The target was a thioredoxin family protein from Bacillales.

Target sequence: MTTPIHLRHKIGQGISPRQFMEGMKRREMKLSSIPNTKEQFRQVYDRFQWDDPEIQRFFAERNERGQLHCLILCTDWCPDVIWNVPVLFRVMEYSRIPTEVLIMEEHLETMDLFLTGGGRAQPIALFLNAATGAVLGQWGARPAYIQNVMDEFKRKHADKQADSYQEQLDQVYTRIGELYHDGNDYRKVMLQELKERFTSFA

Starting nanobody, numbered sequentially along the chain: EVQLVESGGGLVQPGGSLRLSCAASGFTLSRFIMSWVRQAPGKGLEWIGRILQDGTTDYNPSLQSLVTISRDNSKNTLYLQMNSLRAEDTATYYCARDDWWLGEMDYWGQGTTVTVSS

A model of the two together, with the target as the first chain:
């Protein structure tokens, strides 16, 4: 990895966070316990609050010179997008970092530069130098402790032809839904991870 | 064994309509995201659309006025309705099972060929 990826040509090619939220379809995700994806997304967005003053102060100072731009690869049919993208929107808004959504299916050539274990996991947030388009860092698709549930499943259930595969995958979706819902504050973990990513830029 | 078999292709005149079928076996179709994809002669793969577990659909914006995806869970069968067909819609059409956590389509049918010609 000797040369960073440059995406200056993608800046201006996305839609705004507002456009993304307004254009979301109302979907039900039973295994993730999301009865209406658009409403769940909006609730996470509206109810976002900072809980660590040090992290809040860190992000207040991140774009004072206008040097950063954010591109988020996602679409509205993925449960991880429903939970994580509204937090990304609020953090970017607070940090005054211009942010665009690249709808994944319209930007597959870009998505394929940022695969997760060979797959198109979403969301992928890309943090760019605004002048050059150089990718300085990324975050996604989910907080590490939630990603571990998926990684453990992958190690245990590699055979997609196995009779139990479909049921085991459903259990993984259910478990991940529980981690996003029940008293676990994935947002606190996510904010710490984002701070770590931003700290490592140059 | 997981299998997907497309049917319903053939010759159709411009402006015509056609419904393709995809019979699934070895899995419950409604538990997965299912997609239609096509490949015109000499071209790469083009994604047409998908149907999610809850029955909602997404379409390639360039095709959304021409196509409708549906399914019949009692027959474990996926459908692609195509209207107002044009010569550029000549292609081999495939159905595929979409595994969202891996971001890949893991099983494909053999395809059914649609030719739009006057």
């Amino acid at each position: 990895m000797t040369t960073p990826i440059h995406l200056r040509h993608k800046i201006g090619q996305g839609i705004s966070p507002r456009q993304f939220m307004e254009g979301m379809k109302r979907r039900e995700m039973k295994l993730s316990s999301i009865p209406n994806t658009k409403e769940q997304f909006r609730q996470v967005y509206d109810r976002f609050q900072w809980d660590d003053p040090e992290i809040q102060r860190f992000f207040a100072e991140r774009n004072e010179r206008g040097q950063l731009h954010c591109l988020i690869l996602c679409t509205d049919w993925c449960p991880d997008v429903i939970w994580n993208v509204p937090v990304l929107f609020r953090v970017m808004e607070y940090s005054r970092i211009p942010t665009e959504v690249l709808i994944m299916e319209e930007h597959l050539e870009t998505m394929d530069l940022f695969l997760t274990g060979g797959g198109r996991a979403q969301p992928i947030a890309l943090f760019l130098n605004a002048a050059t388009g150089a990718v300085l860092g990324q975050w996604g698709a989910r907080p590490a402790y939630i990603q571990n549930v998926m990684d453990e499943f992958k190690r245990k259930h590699a055979d997609k032809q196995a009779d139990s595969y479909q049921e085991q995958l459903d259990q993984v979706y259910t478990r991940i839904g529980e981690l996003y819902h029940d008293g676990n504050d994935y947002r606190k973990v996510m904010l710490q991870e984002l701070k770590e990513r931003f700290t490592s830029f140059a | 064994e997981v299998q997907l078999v497309e049917s319903g292709g053939g010759l159709v005149q411009p402006g015509g309509s056609l419904r393709l079928s995809c019979a699934a076996s070895g899995f419950t179709l409604s538990r997965f995201i299912m997609s239609w994809v096509r490949q015109a002669p000499g071209k790469g793969l083009e994604w047409i659309g998908r149907i999610l577990q809850d029955g909602t659909t997404d379409y390639n914006p360039s095709l959304q006025s021409l196509v409708t995806i549906s399914r019949d869970n009692s027959k474990n069968t996926l459908y692609l309705q195509m209207n107002s067909l044009r010569a550029e819609d000549t292609a081999t059409y495939y159905c595929a099972r979409d595994d969202w956590w891996l971001g890949e389509m893991d099983y494909w049918g053999q395809g059914t060929t649609v030719t739009v010609s006057s």

All structures and binding outcomes described here were computed predictions, and none was measured experimentally.

The first design introduced D99N and D106N into CDR3 of the starting nanobody, and computed binding went down sharply. Asp99 had formed a hydrogen bond with target Tyr165, and Asp106 a salt bridge with target Lys160. Asparagine preserves the approximate shape of aspartate but removes its charge. The variant could not be placed reliably on the target, suggesting that at least one carboxylate mattered. The starting sequence remained the baseline.

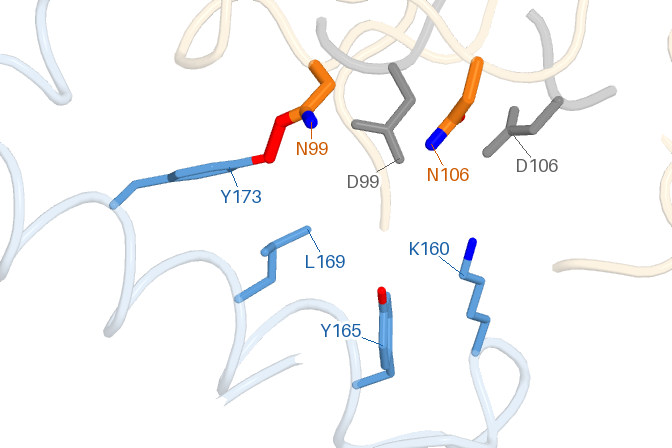
D99N and D106N near target Lys160 and Tyr165, with old side chains in gray, new ones in orange and target residues in blue. Throughout, dashed lines are the polar contacts of just the one model drawn; some don't hold up in repeat predictions, and the text doesn't count them.

The second design combined E104A and Y107E in CDR3 and was predicted to bind more tightly. Glu104 had paired with target Lys160, a role now taken by Glu107, whose predecessor had rested against target Gln161. The small Ala104 settled against target Trp77, Met104 and Arg120, with its backbone hydrogen-bonded to Arg120. Relocating the charge may have let the loop approach this surface while preserving a salt bridge. Both mutations entered the baseline.

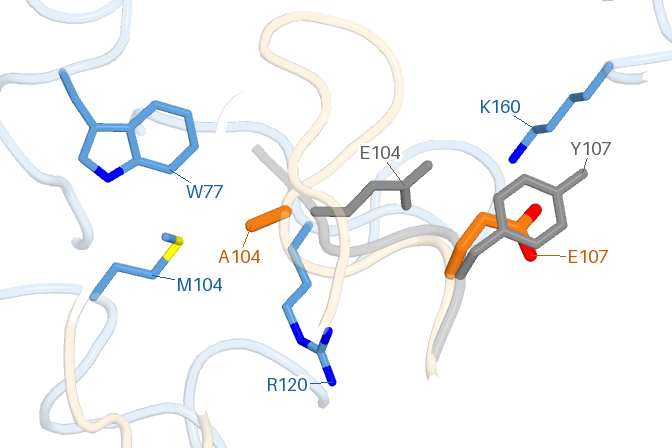
E104A and Y107E with target Trp77, Met104, Arg120 and Lys160, the old binder superimposed on the new pose.

With R50K in CDR2 and D99K in CDR3, the nanobody was expected to be a much weaker binder. Arg50 had lain against target Trp77 and paired with target Glu105, while Asp99 in this baseline hydrogen-bonded to target Tyr173. No dependable complex emerged. Losing the flat guanidinium group beside a tryptophan, or reversing the charge at position 99, could have been responsible.

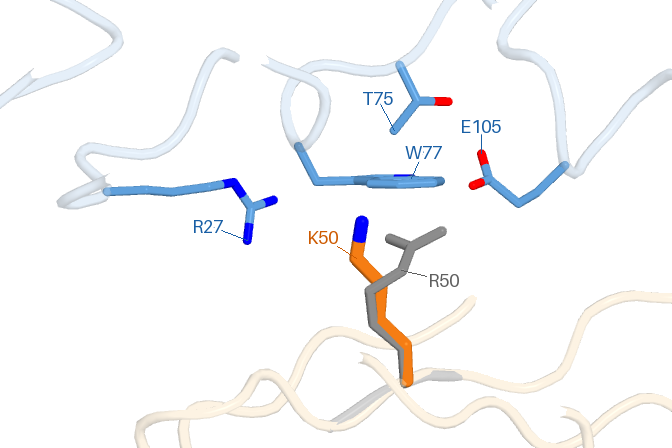
R50K overlaid on the earlier pose, with target Arg27, Trp77 and Glu105.

The CDR3 pair D99N and W100I was computed to be highly unfavorable. Trp100 had spread across target Met29, Trp77 and Pro79, a surface that the smaller, branched isoleucine would probably cover poorly. The binding geometry was uncertain, however, and the neutralization of Asp99 offered an equally possible cause.

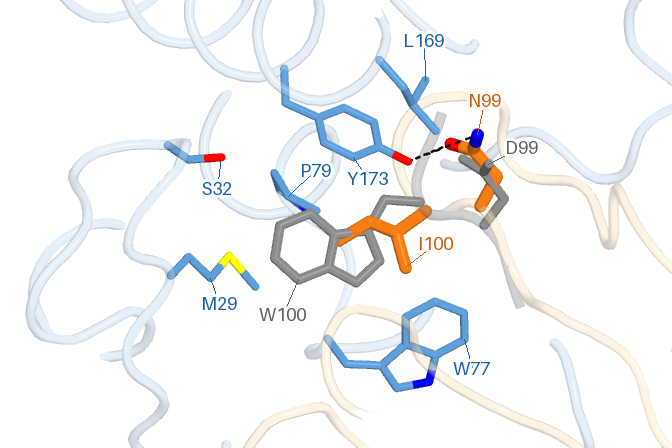
W100I and D99N among target Met29, Trp77, Pro79 and Tyr173.

Next, R31M in CDR1 and D99E in CDR3 were expected to reduce affinity greatly. Arg31 had only grazed target Gln166 in the baseline. Glutamate kept the charge of Asp99 but added a methylene group, which might have misaligned the hydrogen bond to target Tyr173. Without a trustworthy structure for the variant, this remained conjecture.

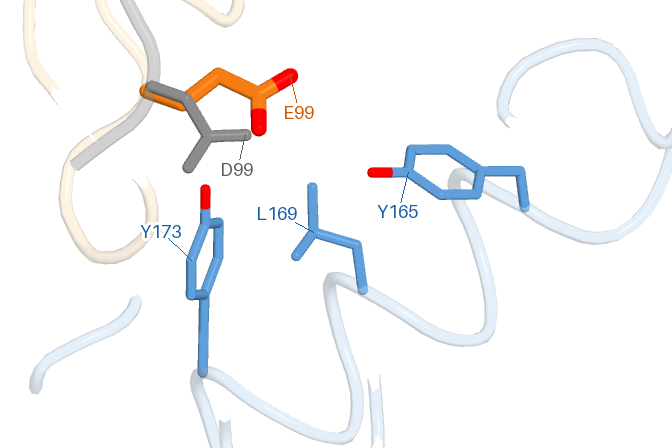
D99E beside target Tyr165, Leu169 and Tyr173.

A design carrying R31Y and I33L, both in CDR1, was predicted to bind far more weakly. Whereas Arg31 made little contact, Ile33 had packed against target Trp77. Leucine has the same volume but branches farther from the backbone, so it may have fitted the indole ring less well. The prediction gave no settled orientation in which to distinguish the two mutations.

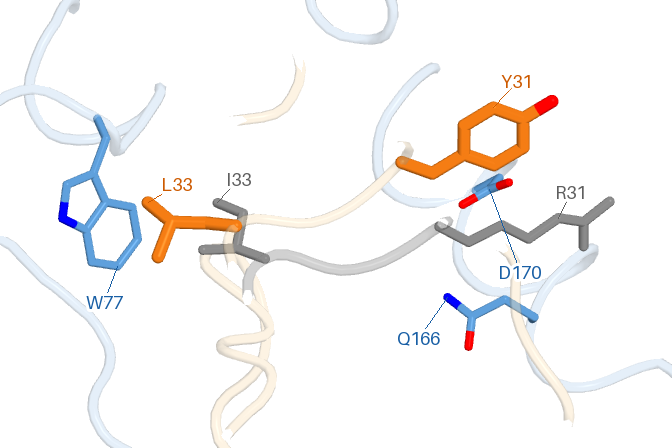
R31Y and I33L with target Trp77, Gln166 and Asp170.

Computed binding fell steeply with L52F in CDR2 and R97H in CDR3.

I must pause on one feature of that pair: Arg97 had no persistent target contact, while Leu52 had touched target Arg27.

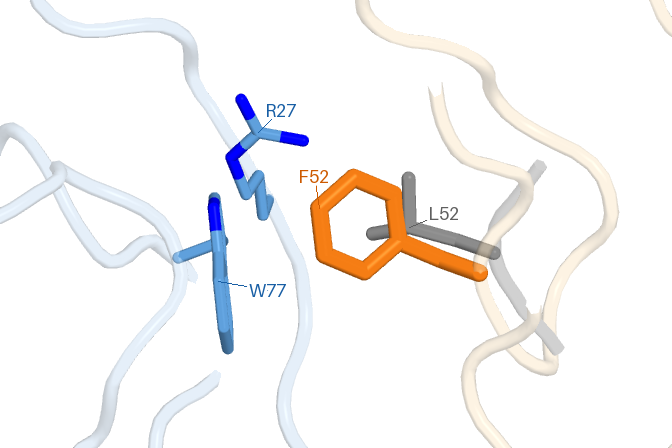
L52F next to target Arg27 and Trp77.

Introducing L102P and A104E into CDR3 was computed to be strongly unfavorable. Leu102 had occupied a largely nonpolar patch formed by target Met150, Phe153, Lys154 and Leu169. Proline offers less reach and restricts the backbone, while glutamate would return bulk and charge to the close-fitting Ala104 site. Either could explain why no convincing complex was obtained.

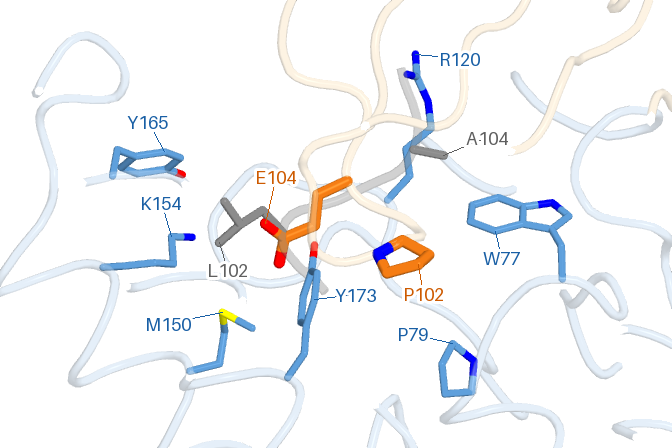
L102P and A104E overlaid on the earlier pose, with target Trp77, Arg120, Met150 and Lys154.

At the same positions, L102Y and A104V gave what was expected to be a far weaker binder. Both enlarged side chains that already lay against the target, Leu102 near its Phe153 and Ala104 near its Trp77. Crowding was therefore plausible, although the variant's placement was too uncertain to show it. The second design remained the baseline.

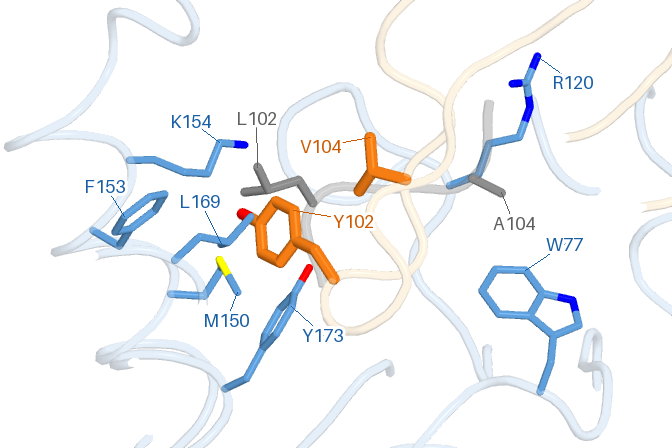
L102Y and A104V overlaid on the earlier pose, with target Trp77, Arg120, Phe153 and Leu169.

F32Y in CDR1, together with D98S in CDR3, was expected to enhance affinity. Phe32 had simply packed against target Gln166, whereas Tyr32, with its added hydroxyl, formed a hydrogen bond to it. Position 98 only brushed target Trp77 before and after, but serine removed a charge that may have been costly to bury. Elsewhere, binder Trp47 gained contact with target Glu106, and binder Arg50 hydrogen-bonded to target Thr75. Both mutations were carried forward, their separate contributions unknown.

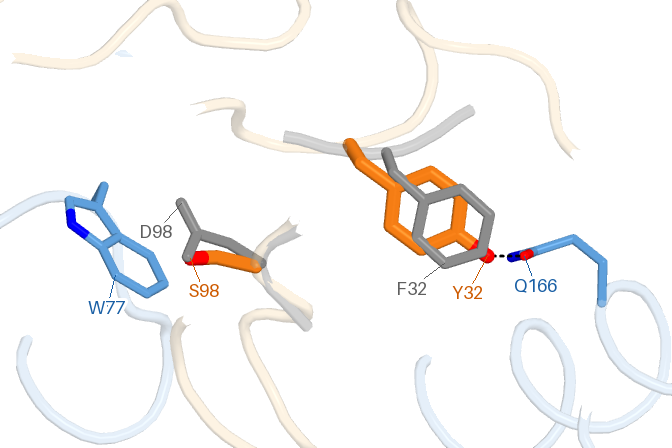
F32Y and D98S with target Trp77 and Gln166.

On this new baseline, R31Y and A104V made computed binding go down. Tyr31 still touched target Gln166 but lacked the salt bridge that Arg31 now made with target Asp170. Val104 retained the packing of alanine and its backbone hydrogen bonding to target Arg120. The contacts thus pointed to the lost charge pair, without excluding a cost from valine.

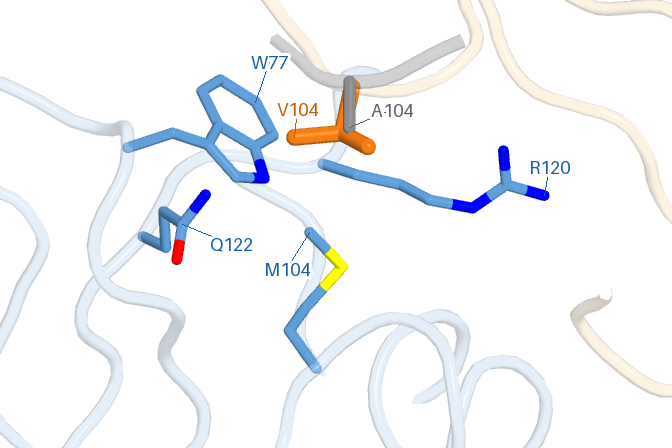
A104V against target Trp77, Met104 and Arg120.

The design with D99N and W100F was predicted to bind much more weakly. Asn99 kept the hydrogen bond to target Tyr173, and Phe100 still met target Trp77, Pro79 and Tyr173. The smaller ring no longer reached target Met29, however, and the backbone of binder Met105 lost its hydrogen bond to target Arg120. These conservative substitutions may together have loosened the seating of CDR3.

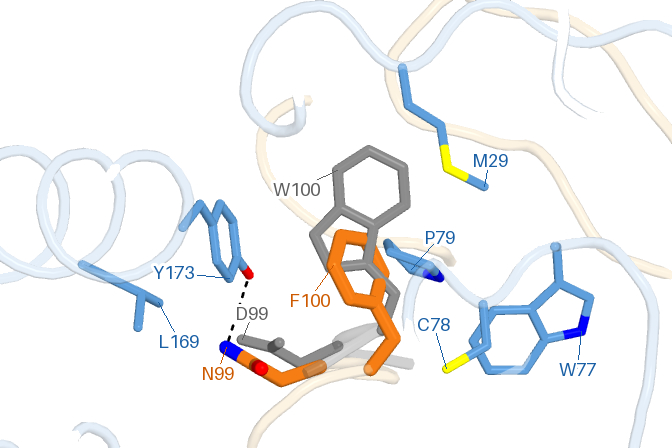
W100F and D99N with target Met29, Trp77, Pro79 and Tyr173.

Pairing D99N with L102P was expected to reduce affinity severely. The mutations altered both the partner of target Tyr173 and the leucine lying on the target patch around Met150 and Phe153. No reliable arrangement was found, and distortion of CDR3 by proline was only one possible reason.

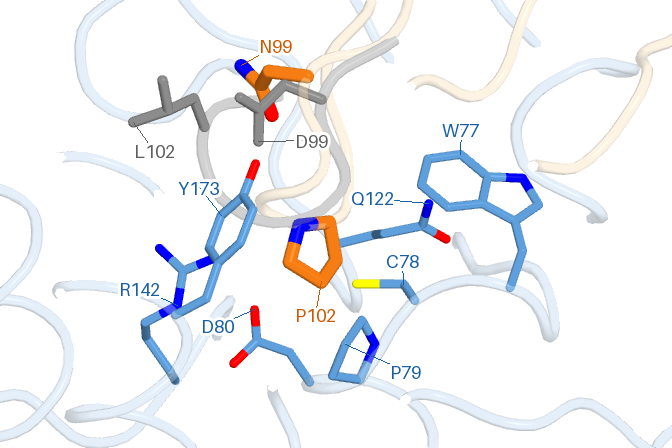
L102P and D99N overlaid on the earlier pose, with target Trp77, Pro79, Asp80 and Tyr173.

When L52I in CDR2 accompanied D99N, computed binding went down markedly. Ile52 still touched target Arg27, and Asn99 still hydrogen-bonded to target Tyr173, so the local contacts did not explain the drop. The visible losses lay in the framework, where Val2 parted from target Gln161 and Trp47 from target Glu106.

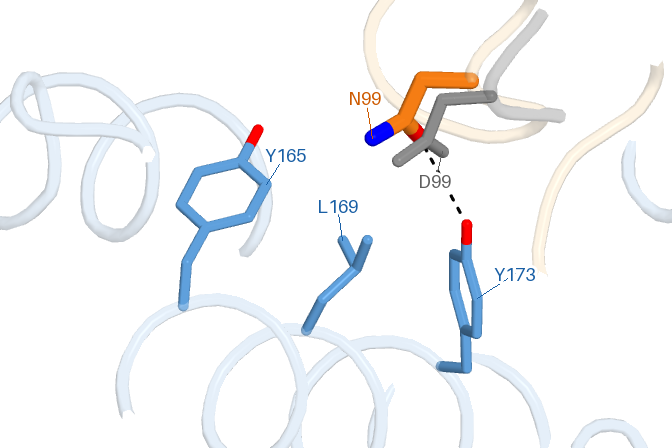
D99N near target Tyr165, Leu169 and Tyr173.

The combination of Y32H in CDR1 and D58Q in CDR2 was computed to be very unfavorable. Asp58 had formed salt bridges with target Lys25 and Arg27, despite lying near target Asp76. Neutral glutamine would ease that repulsion but sacrifice the attractions, and the shorter histidine might not reach target Gln166 as Tyr32 had. The modelled complex was too doubtful to confirm either idea.

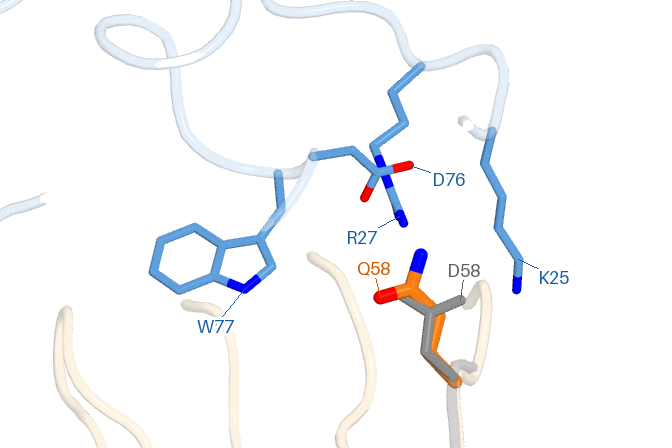
D58Q overlaid on the earlier pose, with target Lys25, Arg27 and Asp76.

With L52Y in CDR2 and D106S in CDR3, the nanobody was expected to be a stronger binder. Tyr52 kept the contact with target Arg27 and also reached target Trp77, both flat partners suited to an aromatic ring. Nearby, binder Asp54 gained a salt bridge and binder Thr56 a hydrogen bond to that arginine. Ser106 gave up the salt bridge to target Lys160, perhaps affordably because binder Glu107 also paired with it. This design became the baseline.

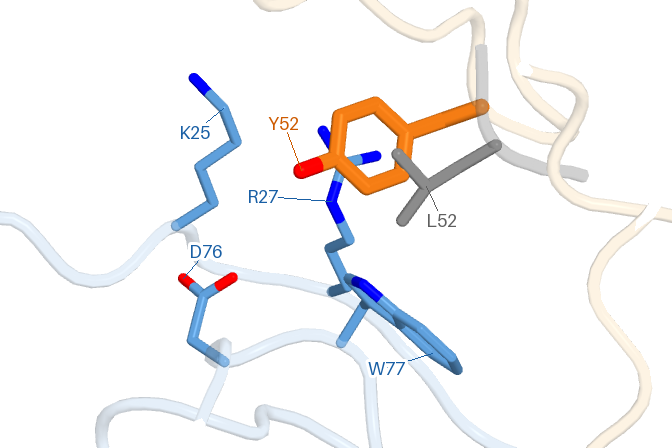
L52Y among target Lys25, Arg27, Asp76 and Trp77.

The reversions Y52L and A104E produced a design predicted to bind far more weakly. Leucine presumably surrendered the aromatic packing on target Trp77, while glutamate may have been too large for the site where Ala104 approached target Met104 and Arg120. No well-defined complex was available to separate these effects, and neither reversion was kept.

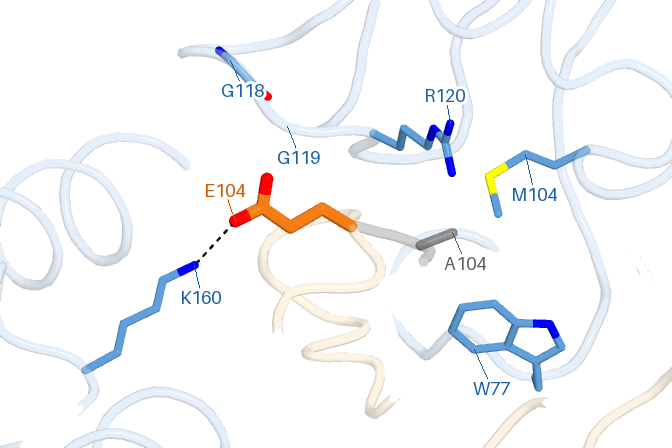
A104E with target Trp77, Met104, Arg120 and Lys160.

The best design overall carried F32Y, L52Y, D98S, E104A, D106S and Y107E. Its interface was modelled with confidence, and it was predicted to bind much more tightly than the starting nanobody.

Final sequence: EVQLVESGGGLVQPGGSLRLSCAASGFTLSRYIMSWVRQAPGKGLEWIGRIYQDGTTDYNPSLQSLVTISRDNSKNTLYLQMNSLRAEDTATYYCARSDWWLGAMSEWGQGTTVTVSS

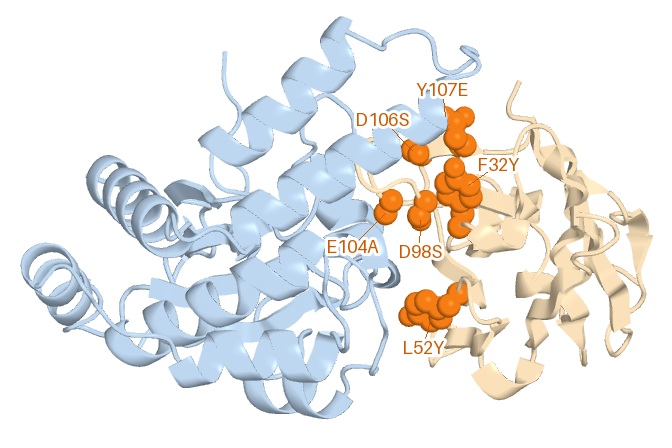
The whole final complex, with the target in pale blue, the binder in pale orange and side chains that differ from the start as orange spheres.

Taken together, the predictions favored a binder that surrounded target Trp77, here with Ile33, Arg50, an aromatic Tyr52 and the small Ser98 and Ala104. Alanine also suited the close approach in which the backbone at binder positions 104 and 105 hydrogen-bonded to target Arg120. Large nonpolar CDR3 side chains supplied further packing: Trp100 lay on target Pro79, Tyr173 and Ile176, and in the final model Trp101 covered the target patch of Met150, Phe153, Lys154 and Leu169 earlier occupied by binder Leu102.

Around this core, the favored design matched charges, pairing binder Arg31, Arg50, Asp54, Asp58 and Glu107 with target Asp170, Glu105, Arg27, Lys25 and Lys160, respectively. Binder Tyr32 and Asp99 added hydrogen bonds to target Gln166 and Tyr173. Every design that replaced Asp99 was predicted to bind far more weakly. The predictions also argued against a smaller residue at binder position 100, proline or tyrosine at 102, more bulk at 104, and loss of charge at 31 or 58. Because mutations always came in pairs, each of these single-position preferences remained an inference.